Biochemist: How does the starting antibody Fv sit on its target, the J domain of the co-chaperone HscB from Xenorhabdus nematophila?

Target: DYFTLFGLPARYALDRELLATRYQELQRQFHPDRFANQPEREKTLALQQATTINTGYQTLKHPLKRAEYMLSQ

Starting design: VH: QVQLVQSGAEVKKPGASVKVSCKAFGYTRTFAFAHWVRQAPGQGLEWVGWIFLVTGLTRYAQKFQGRVTMTRDTSISTAYMELSRLRSDDTAVYYCARTSLGPRLLLDSWGQGTMVTVSS VL: DIQMTQSPSSVSASVGDRVTIACQASQYIKNDLNWYQQRPGKAPQLLIYAASKLQSGVPSRFSGSGSGTDFTLTINSLQPEDFATYYCQQDYGSAYTFGGGTKLEIK

Predicted starting complex, target first:
């Protein structure tokens, strides 16, 4: 789940600054430039991770979306 | 503080495989990547690869492509590295390393190392 | 994979000396370079990250500089506990690499 993705406790109250910092580091790790010399399969997998990371961040950073996500679990 | 405890020393014959484990203590959800780094006796550090612990995506050094497999079991906070078709020059201490809880993904926590000896 | 070349491979020095260790990347890596200290029989310990930033708990006599392809670790006023092997490591690419190491020995 998204809390696990960012290494956060599965609680509504979360440290927003830590969330943002971990998001930035994960996006740096999976940036397409870092995989430029890899086979297309590896590039595609990295892009999928970057997309998942972005979706997770957008979901958890917004209080209403975070709450809706937690209820859907 | 994260503490990384690795499995014990292994003695293998050429052509065999070895699987080393690395269990993390002192955290539950602060865990992003596990890296493996080896060091042959009297030699320098050699990065083997990483595994993204959430999804299992791996990246291996070119030298080890086709011979190394990294896996994990998140339910017991354990990462694994398996190296196949062992040769005598695979004799080394194998370290796991990982990122601590923090704003930057740095290799700031290291296991104690696992000696793997490959001899005929 | 990005190759990292360290020089010298070893250096002899005395307590109180200033020591400089060089690291060169085979391609541009911005400032994505880390330095490690490894004492005999121990796992490596992170000293410097992002070329010049000191890890928590690292004495200020250690400093790093450089960007692009050429990087330097400097140890001012060497102490007895500084006699160890030092490694650079790049984290610019998705595959990491270490330099060959520099062994710092007591003269």

Structural biologist: It lies across a mostly helical surface. VH F33, W50, F52 and L57 surround target F30, CDR-H3 lies along target T21 to Q29, and VL meets target R28 and R34. Numbering is sequential within each chain, and residues without a VH or VL label are the target's. All structures and outcomes here are computed predictions, untested by experiment.

Biochemist: The best design so far is our template. What does L to F at VH position 101 do?

Structural biologist: Predicted binding is essentially unchanged, so leucine stays. The ring keeps leucine's contact with R22 and adds F6, G7 and L26, while VH P103 leaves T21. Touching more residues brings no clear gain.

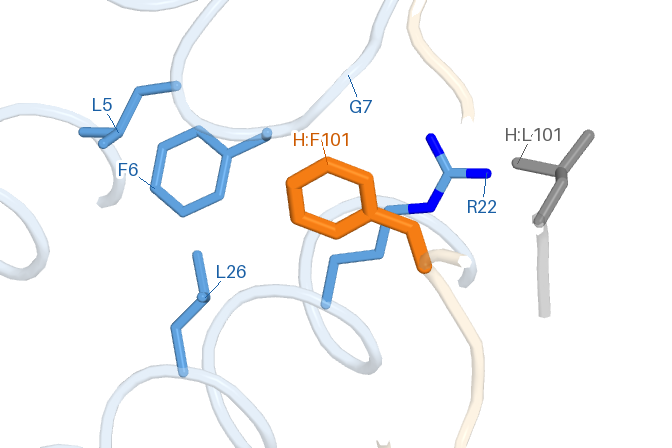
L to F at VH position 101 near target F6, G7, R22 and L26, with the old binder overlaid on the new pose, the old side chain gray, the new orange and the target blue. Here and below, any dashes link polar atoms that lie close in one sampled model; the text goes by what most predictions agree on, which may be fewer bonds.

Biochemist: And F to M at VH position 52, L to D at 57 and P to S at 103?

Structural biologist: That variant ranks far worse and has no reliable pose. In the template, VH F52 and L57 cover hydrophobic L5, L26, F30 and L45, while VH P103 meets T21. Losing a ring and burying a charge could both hurt, but the edits aren't separated.

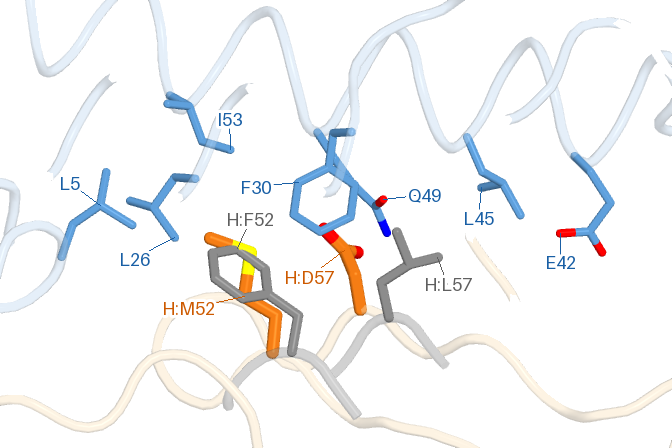
F to M at VH position 52 and L to D at 57, near target L5, L26, F30 and L45.

Biochemist: What about F to L at VH position 52, T to I at VH 55 and G to L at VL 93?

Structural biologist: Predicted binding is weaker, and the pose is uncertain. The edits remove the ring against F30, the threonine that hydrogen-bonds to Q49 and a glycine grazing R34. Any of these could matter.

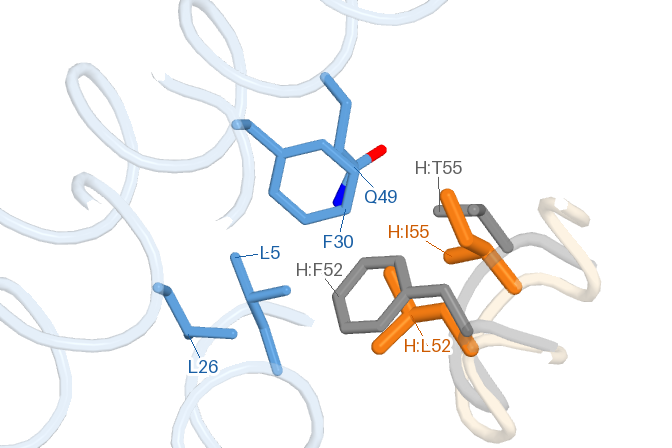
F to L at VH position 52 and T to I at 55, near target L5, L26, F30 and Q49.

Biochemist: S to V at VL position 94?

Structural biologist: It ranks worse. Serine hydrogen-bonds to the R34 backbone and rests against R34 and F35. Branched, nonpolar valine may fit that polar spot poorly, though no dependable pose confirms it.

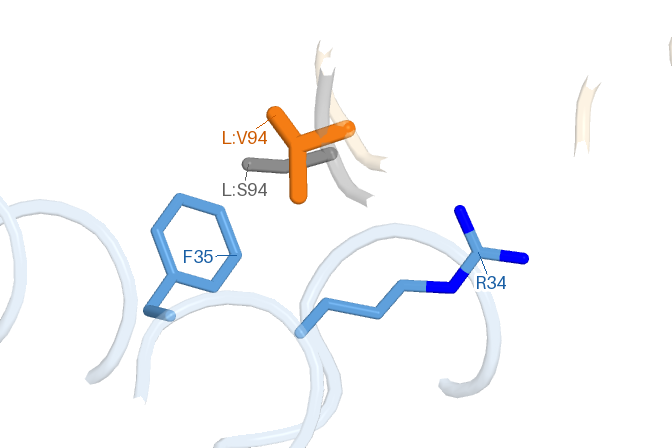
S to V at VL position 94, beside target R34 and F35.

Biochemist: R to D at VH position 59?

Structural biologist: Predicted binding is reduced, with no settled pose. Arginine lies against Q38 and hydrogen-bonds to it, and aspartate may be too short to substitute.

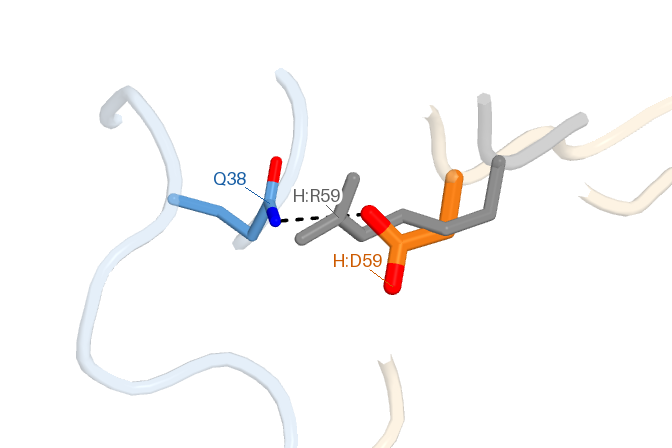
R to D at VH position 59, beside target Q38.

Biochemist: How about F to Y at VH position 33, T to D at VH 55 and D to H at VL 91?

Structural biologist: The modelled interaction gets much weaker, and the binder cannot be placed reliably. The original residues respectively touch Q29 and F30, hydrogen-bond to Q49 and form a salt bridge with R28. No single edit can be blamed.

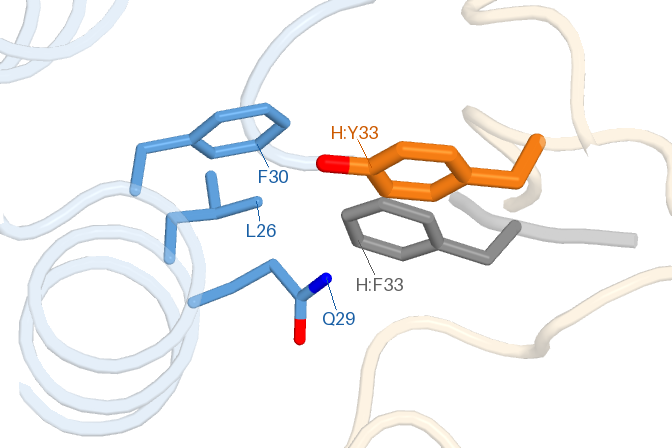
F to Y at VH position 33, near target L26, Q29 and F30.

Biochemist: And P to N at VH position 103, L to N at VH 105 and D to Y at VL 32?

Structural biologist: Predicted binding is much stronger, and this becomes the template. VH N103 still touches T21, while VH N105 keeps E25 and Q29 and adds a hydrogen bond from its backbone to E25. VL Y32 lies against R28, and VL Y96 gains a hydrogen bond to Q29. The salt bridges from VL 32 and 91 to R28 disappear, so they seem dispensable here. The credit belongs to the edits as a group.

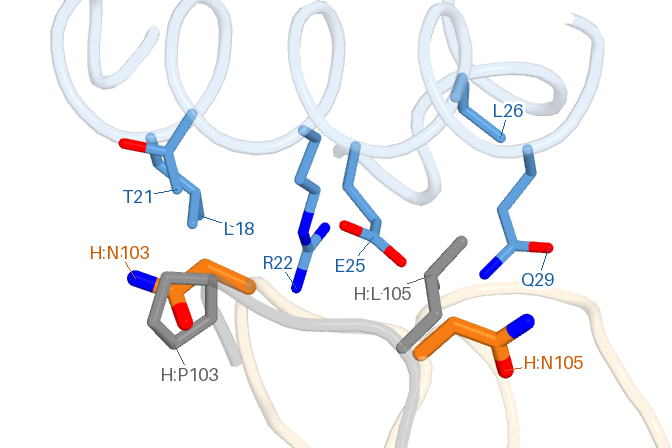
L to N at VH position 105 and P to N at 103, near target T21, E25 and Q29.

Biochemist: N to Q at VH position 105?

Structural biologist: That ranks worse. Glutamine still touches E25 and Q29 but loses the backbone hydrogen bond to E25, perhaps because its extra length shifts the loop.

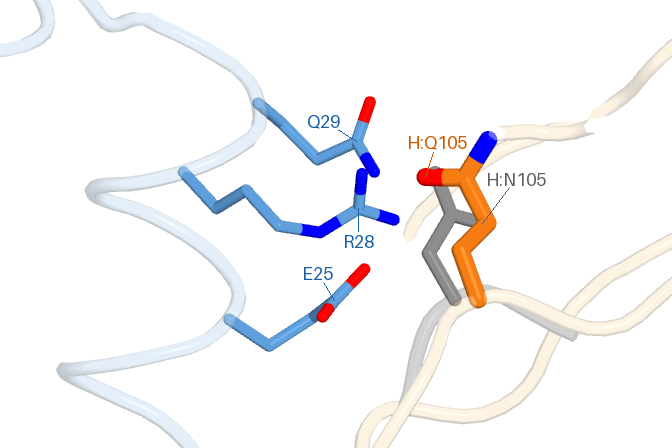
N to Q at VH position 105, near target E25, R28 and Q29.

Biochemist: D to Y at VL position 91?

Structural biologist: Predicted binding is greatly reduced. In the template, the aspartate's backbone hydrogen-bonds to R28. A bulky ring may crowd that spot, but the variant's pose is too uncertain to tell.

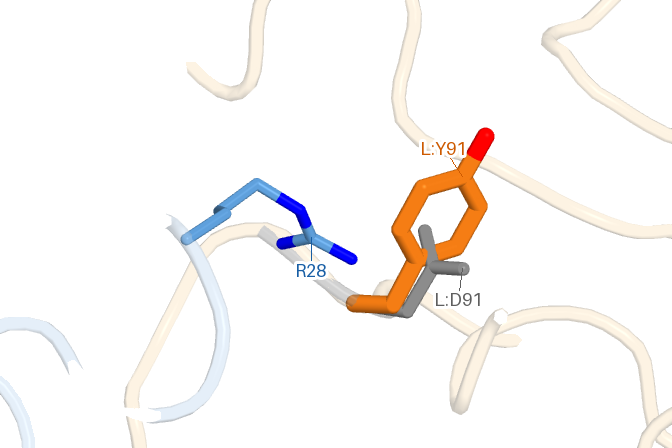
D to Y at VL position 91 near target R28, with the variant overlaid on the earlier pose.

Biochemist: G to A at VL position 93?

Structural biologist: It ranks far worse. The backbone hydrogen bond to R34 survives and VL S94 gains F35, but VH R29, F33 and F52 lose target P9, L26 and Q49, respectively. Glycine may permit a loop shape that seats the whole Fv.

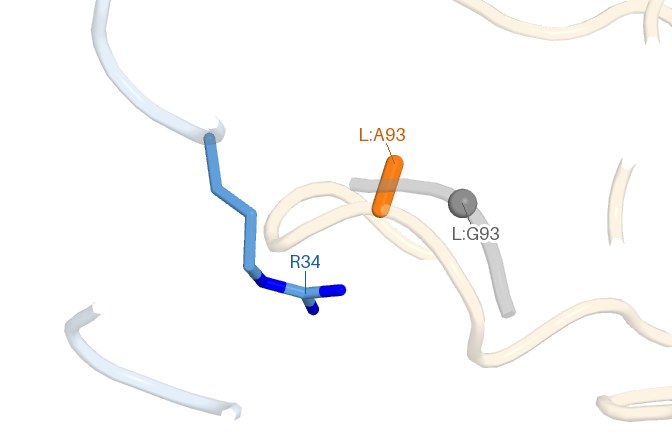
G to A at VL position 93, beside target R34.

Biochemist: T to R at VH position 30?

Structural biologist: The modelled interaction gets weaker. Threonine only grazes G7 and arginine only grazes R22, so the contacts don't explain it.

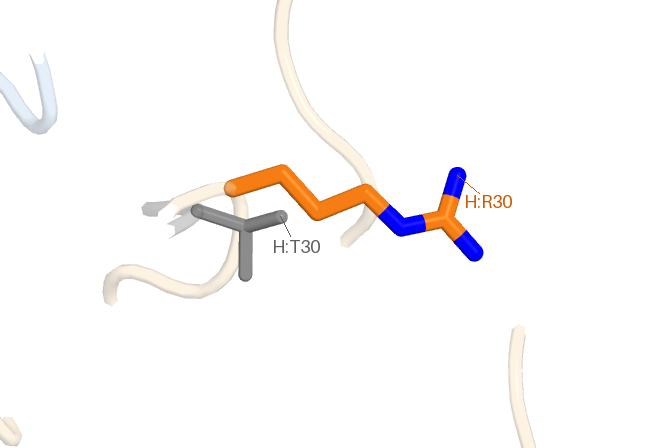
T to R at VH position 30, with no target residue close enough to draw.

Biochemist: R to L at VH position 59?

Structural biologist: Predicted binding is improved, and the edit joins the template. Leucine gives up arginine's hydrogen bond to the R34 backbone but still covers F35 and Q38. Nearby, VH L57 reaches E42, the VH Y60 backbone bonds to Q38, and VH Q62 bonds to the N37 backbone. A more compact hydrophobic side chain may let this edge settle closer.

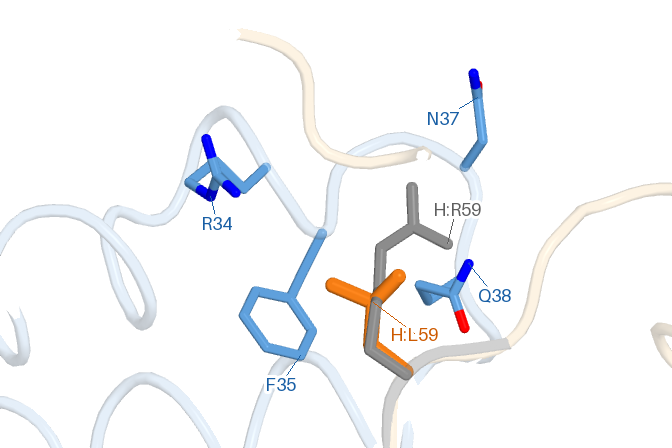
R to L at VH position 59, near target R34, F35, N37 and Q38.

Biochemist: What about L to R at VH position 59, N to T at 103 and N to L at 105?

Structural biologist: The variant ranks worse. VH 59 loses F35, and the backbone hydrogen bonds from VH 60 to Q38 and VH 105 to E25 go. VH T103 trades T21 for its own backbone bond to E25, apparently without making up for the two reversions.

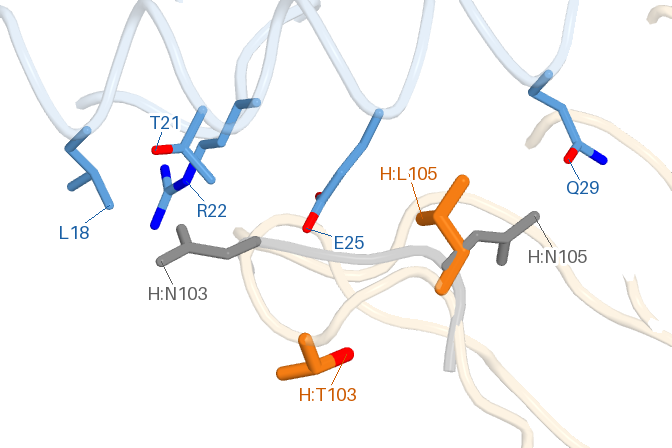
N to L at VH position 105 and N to T at 103, near target T21, E25 and Q29.

Biochemist: F to S at VH position 52?

Structural biologist: Predicted binding is much weaker. The ring spans L5, L26, F30 and Q49, whereas serine scarcely reaches F30, probably leaving the hydrophobic patch unfilled. VH T55 also loses its hydrogen bond to Q49.

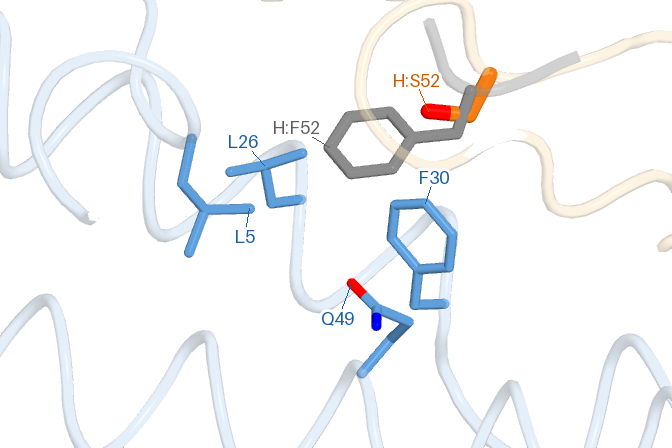
F to S at VH position 52, near target L5, L26, F30 and Q49.

Biochemist: And T to L at VH position 55, L to T at VH 59 and G to F at VL 93?

Structural biologist: Together they rank worse. VH L55 touches L5, Q49 and T52 but forfeits the Q49 hydrogen bond. VH T59 leaves F35 and Q38 to bond with E42, and VL F93 loses the backbone bond to R34. VH F33, W50 and F52 also shed contacts, so the cause may be shared.

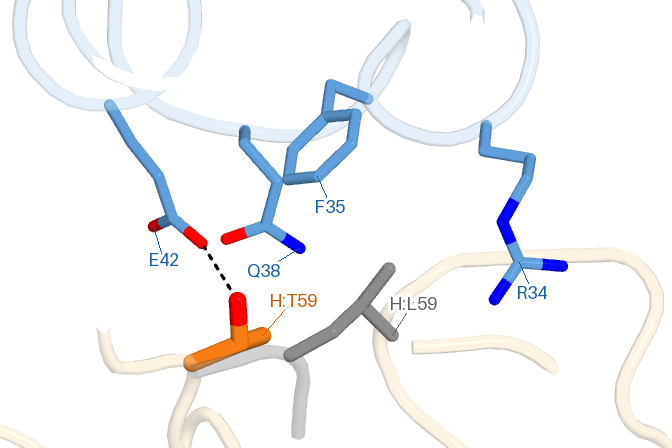
L to T at VH position 59, near target R34, F35, Q38 and E42.

Biochemist: L to I at VH position 57?

Structural biologist: The modelled interaction gets stronger, making this the template. Isoleucine keeps F30, F35 and L45 and exchanges E42 and A46 for Q49, while VH L59 gains R34. Since the two side chains are isomers, shape probably makes the difference.

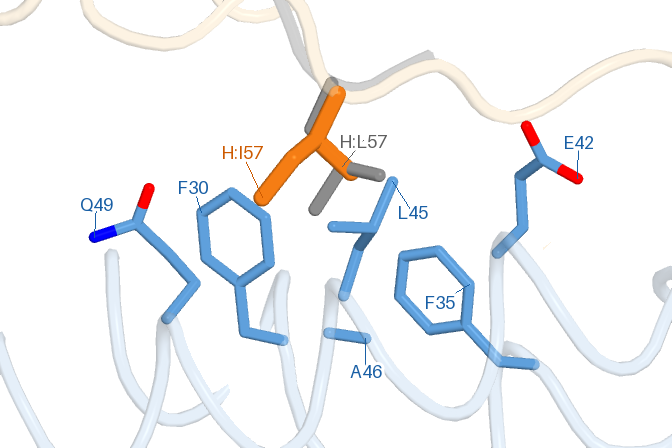
L to I at VH position 57, near target F30, F35, L45 and Q49.

Biochemist: L to V at VH position 59?

Structural biologist: Predicted binding is reduced. Valine keeps F35 but misses R34 and Q38, and VH W50 loses a hydrogen bond to Q29. This position seems to need reach as well as hydrophobicity.

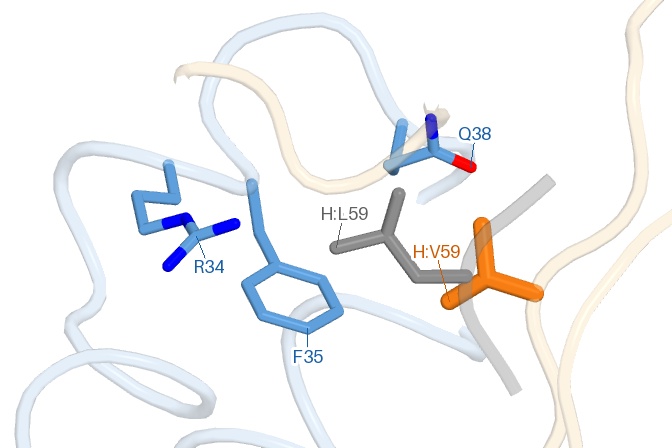
L to V at VH position 59, near target R34, F35 and Q38.

Biochemist: G to Y at VH position 102?

Structural biologist: It ranks about the same, so the template stands. Glycine skims R22 and tyrosine skims E25, suggesting the ring finds little to hold. The bond from VH W50 to Q29 goes without evident cost.

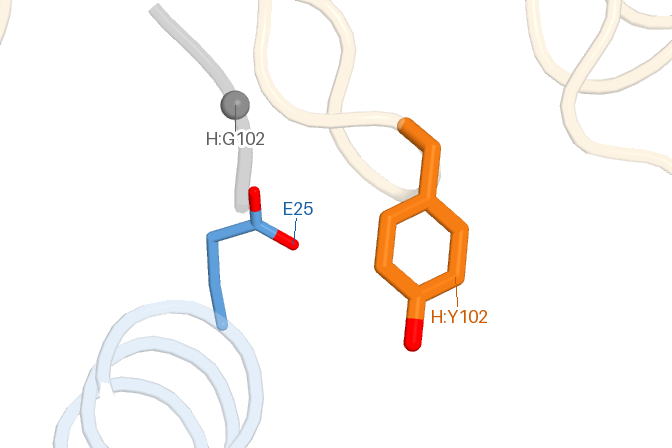
G to Y at VH position 102 near target E25, with the old binder overlaid on the new pose.

Biochemist: Which design ranks best overall?

Structural biologist: The current template, which ranks far better than the start and has a confidently predicted interface. In VH it carries L to I at position 57, R to L at 59, P to N at 103 and L to N at 105, and in VL, D to Y at 32.

Final design: VH: QVQLVQSGAEVKKPGASVKVSCKAFGYTRTFAFAHWVRQAPGQGLEWVGWIFLVTGITLYAQKFQGRVTMTRDTSISTAYMELSRLRSDDTAVYYCARTSLGNRNLLDSWGQGTMVTVSS VL: DIQMTQSPSSVSASVGDRVTIACQASQYIKNYLNWYQQRPGKAPQLLIYAASKLQSGVPSRFSGSGSGTDFTLTINSLQPEDFATYYCQQDYGSAYTFGGGTKLEIK

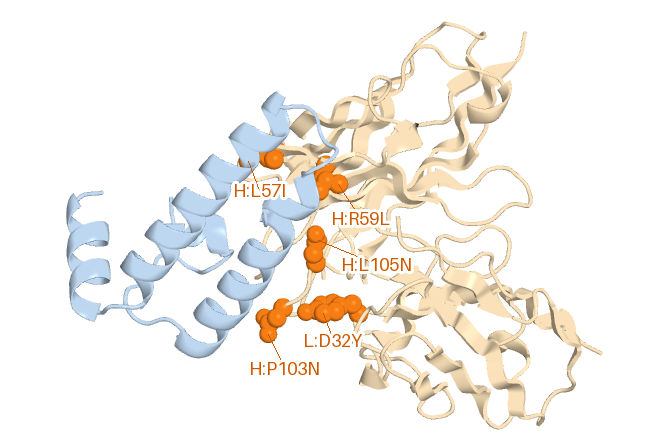
The final complex, with the target pale blue, the binder pale orange and the changed side chains as orange spheres.

Biochemist: So what does this target want from a binder?

Structural biologist: The predictions favor well-shaped hydrophobic cover over target L5, L26, F30, F35 and L45: phenylalanine at VH 52, isoleucine at VH 57 and leucine at VH 59, alongside the rings of VH F33 and W50. Around that core, they favor hydrogen bonds from VH T55 to Q49 and from the CDR-L3 backbone to R28 and R34. They also favor asparagines at VH 103 and 105 with tyrosine at VL 32, although that gain comes as a set.

They disfavor shrinking VH 52 to serine, putting arginine or a short side chain at VH 59, lengthening VH N105, and adding bulk at VL 91, 93 or 94. At VL 93, even one extra methyl group carries a large predicted cost.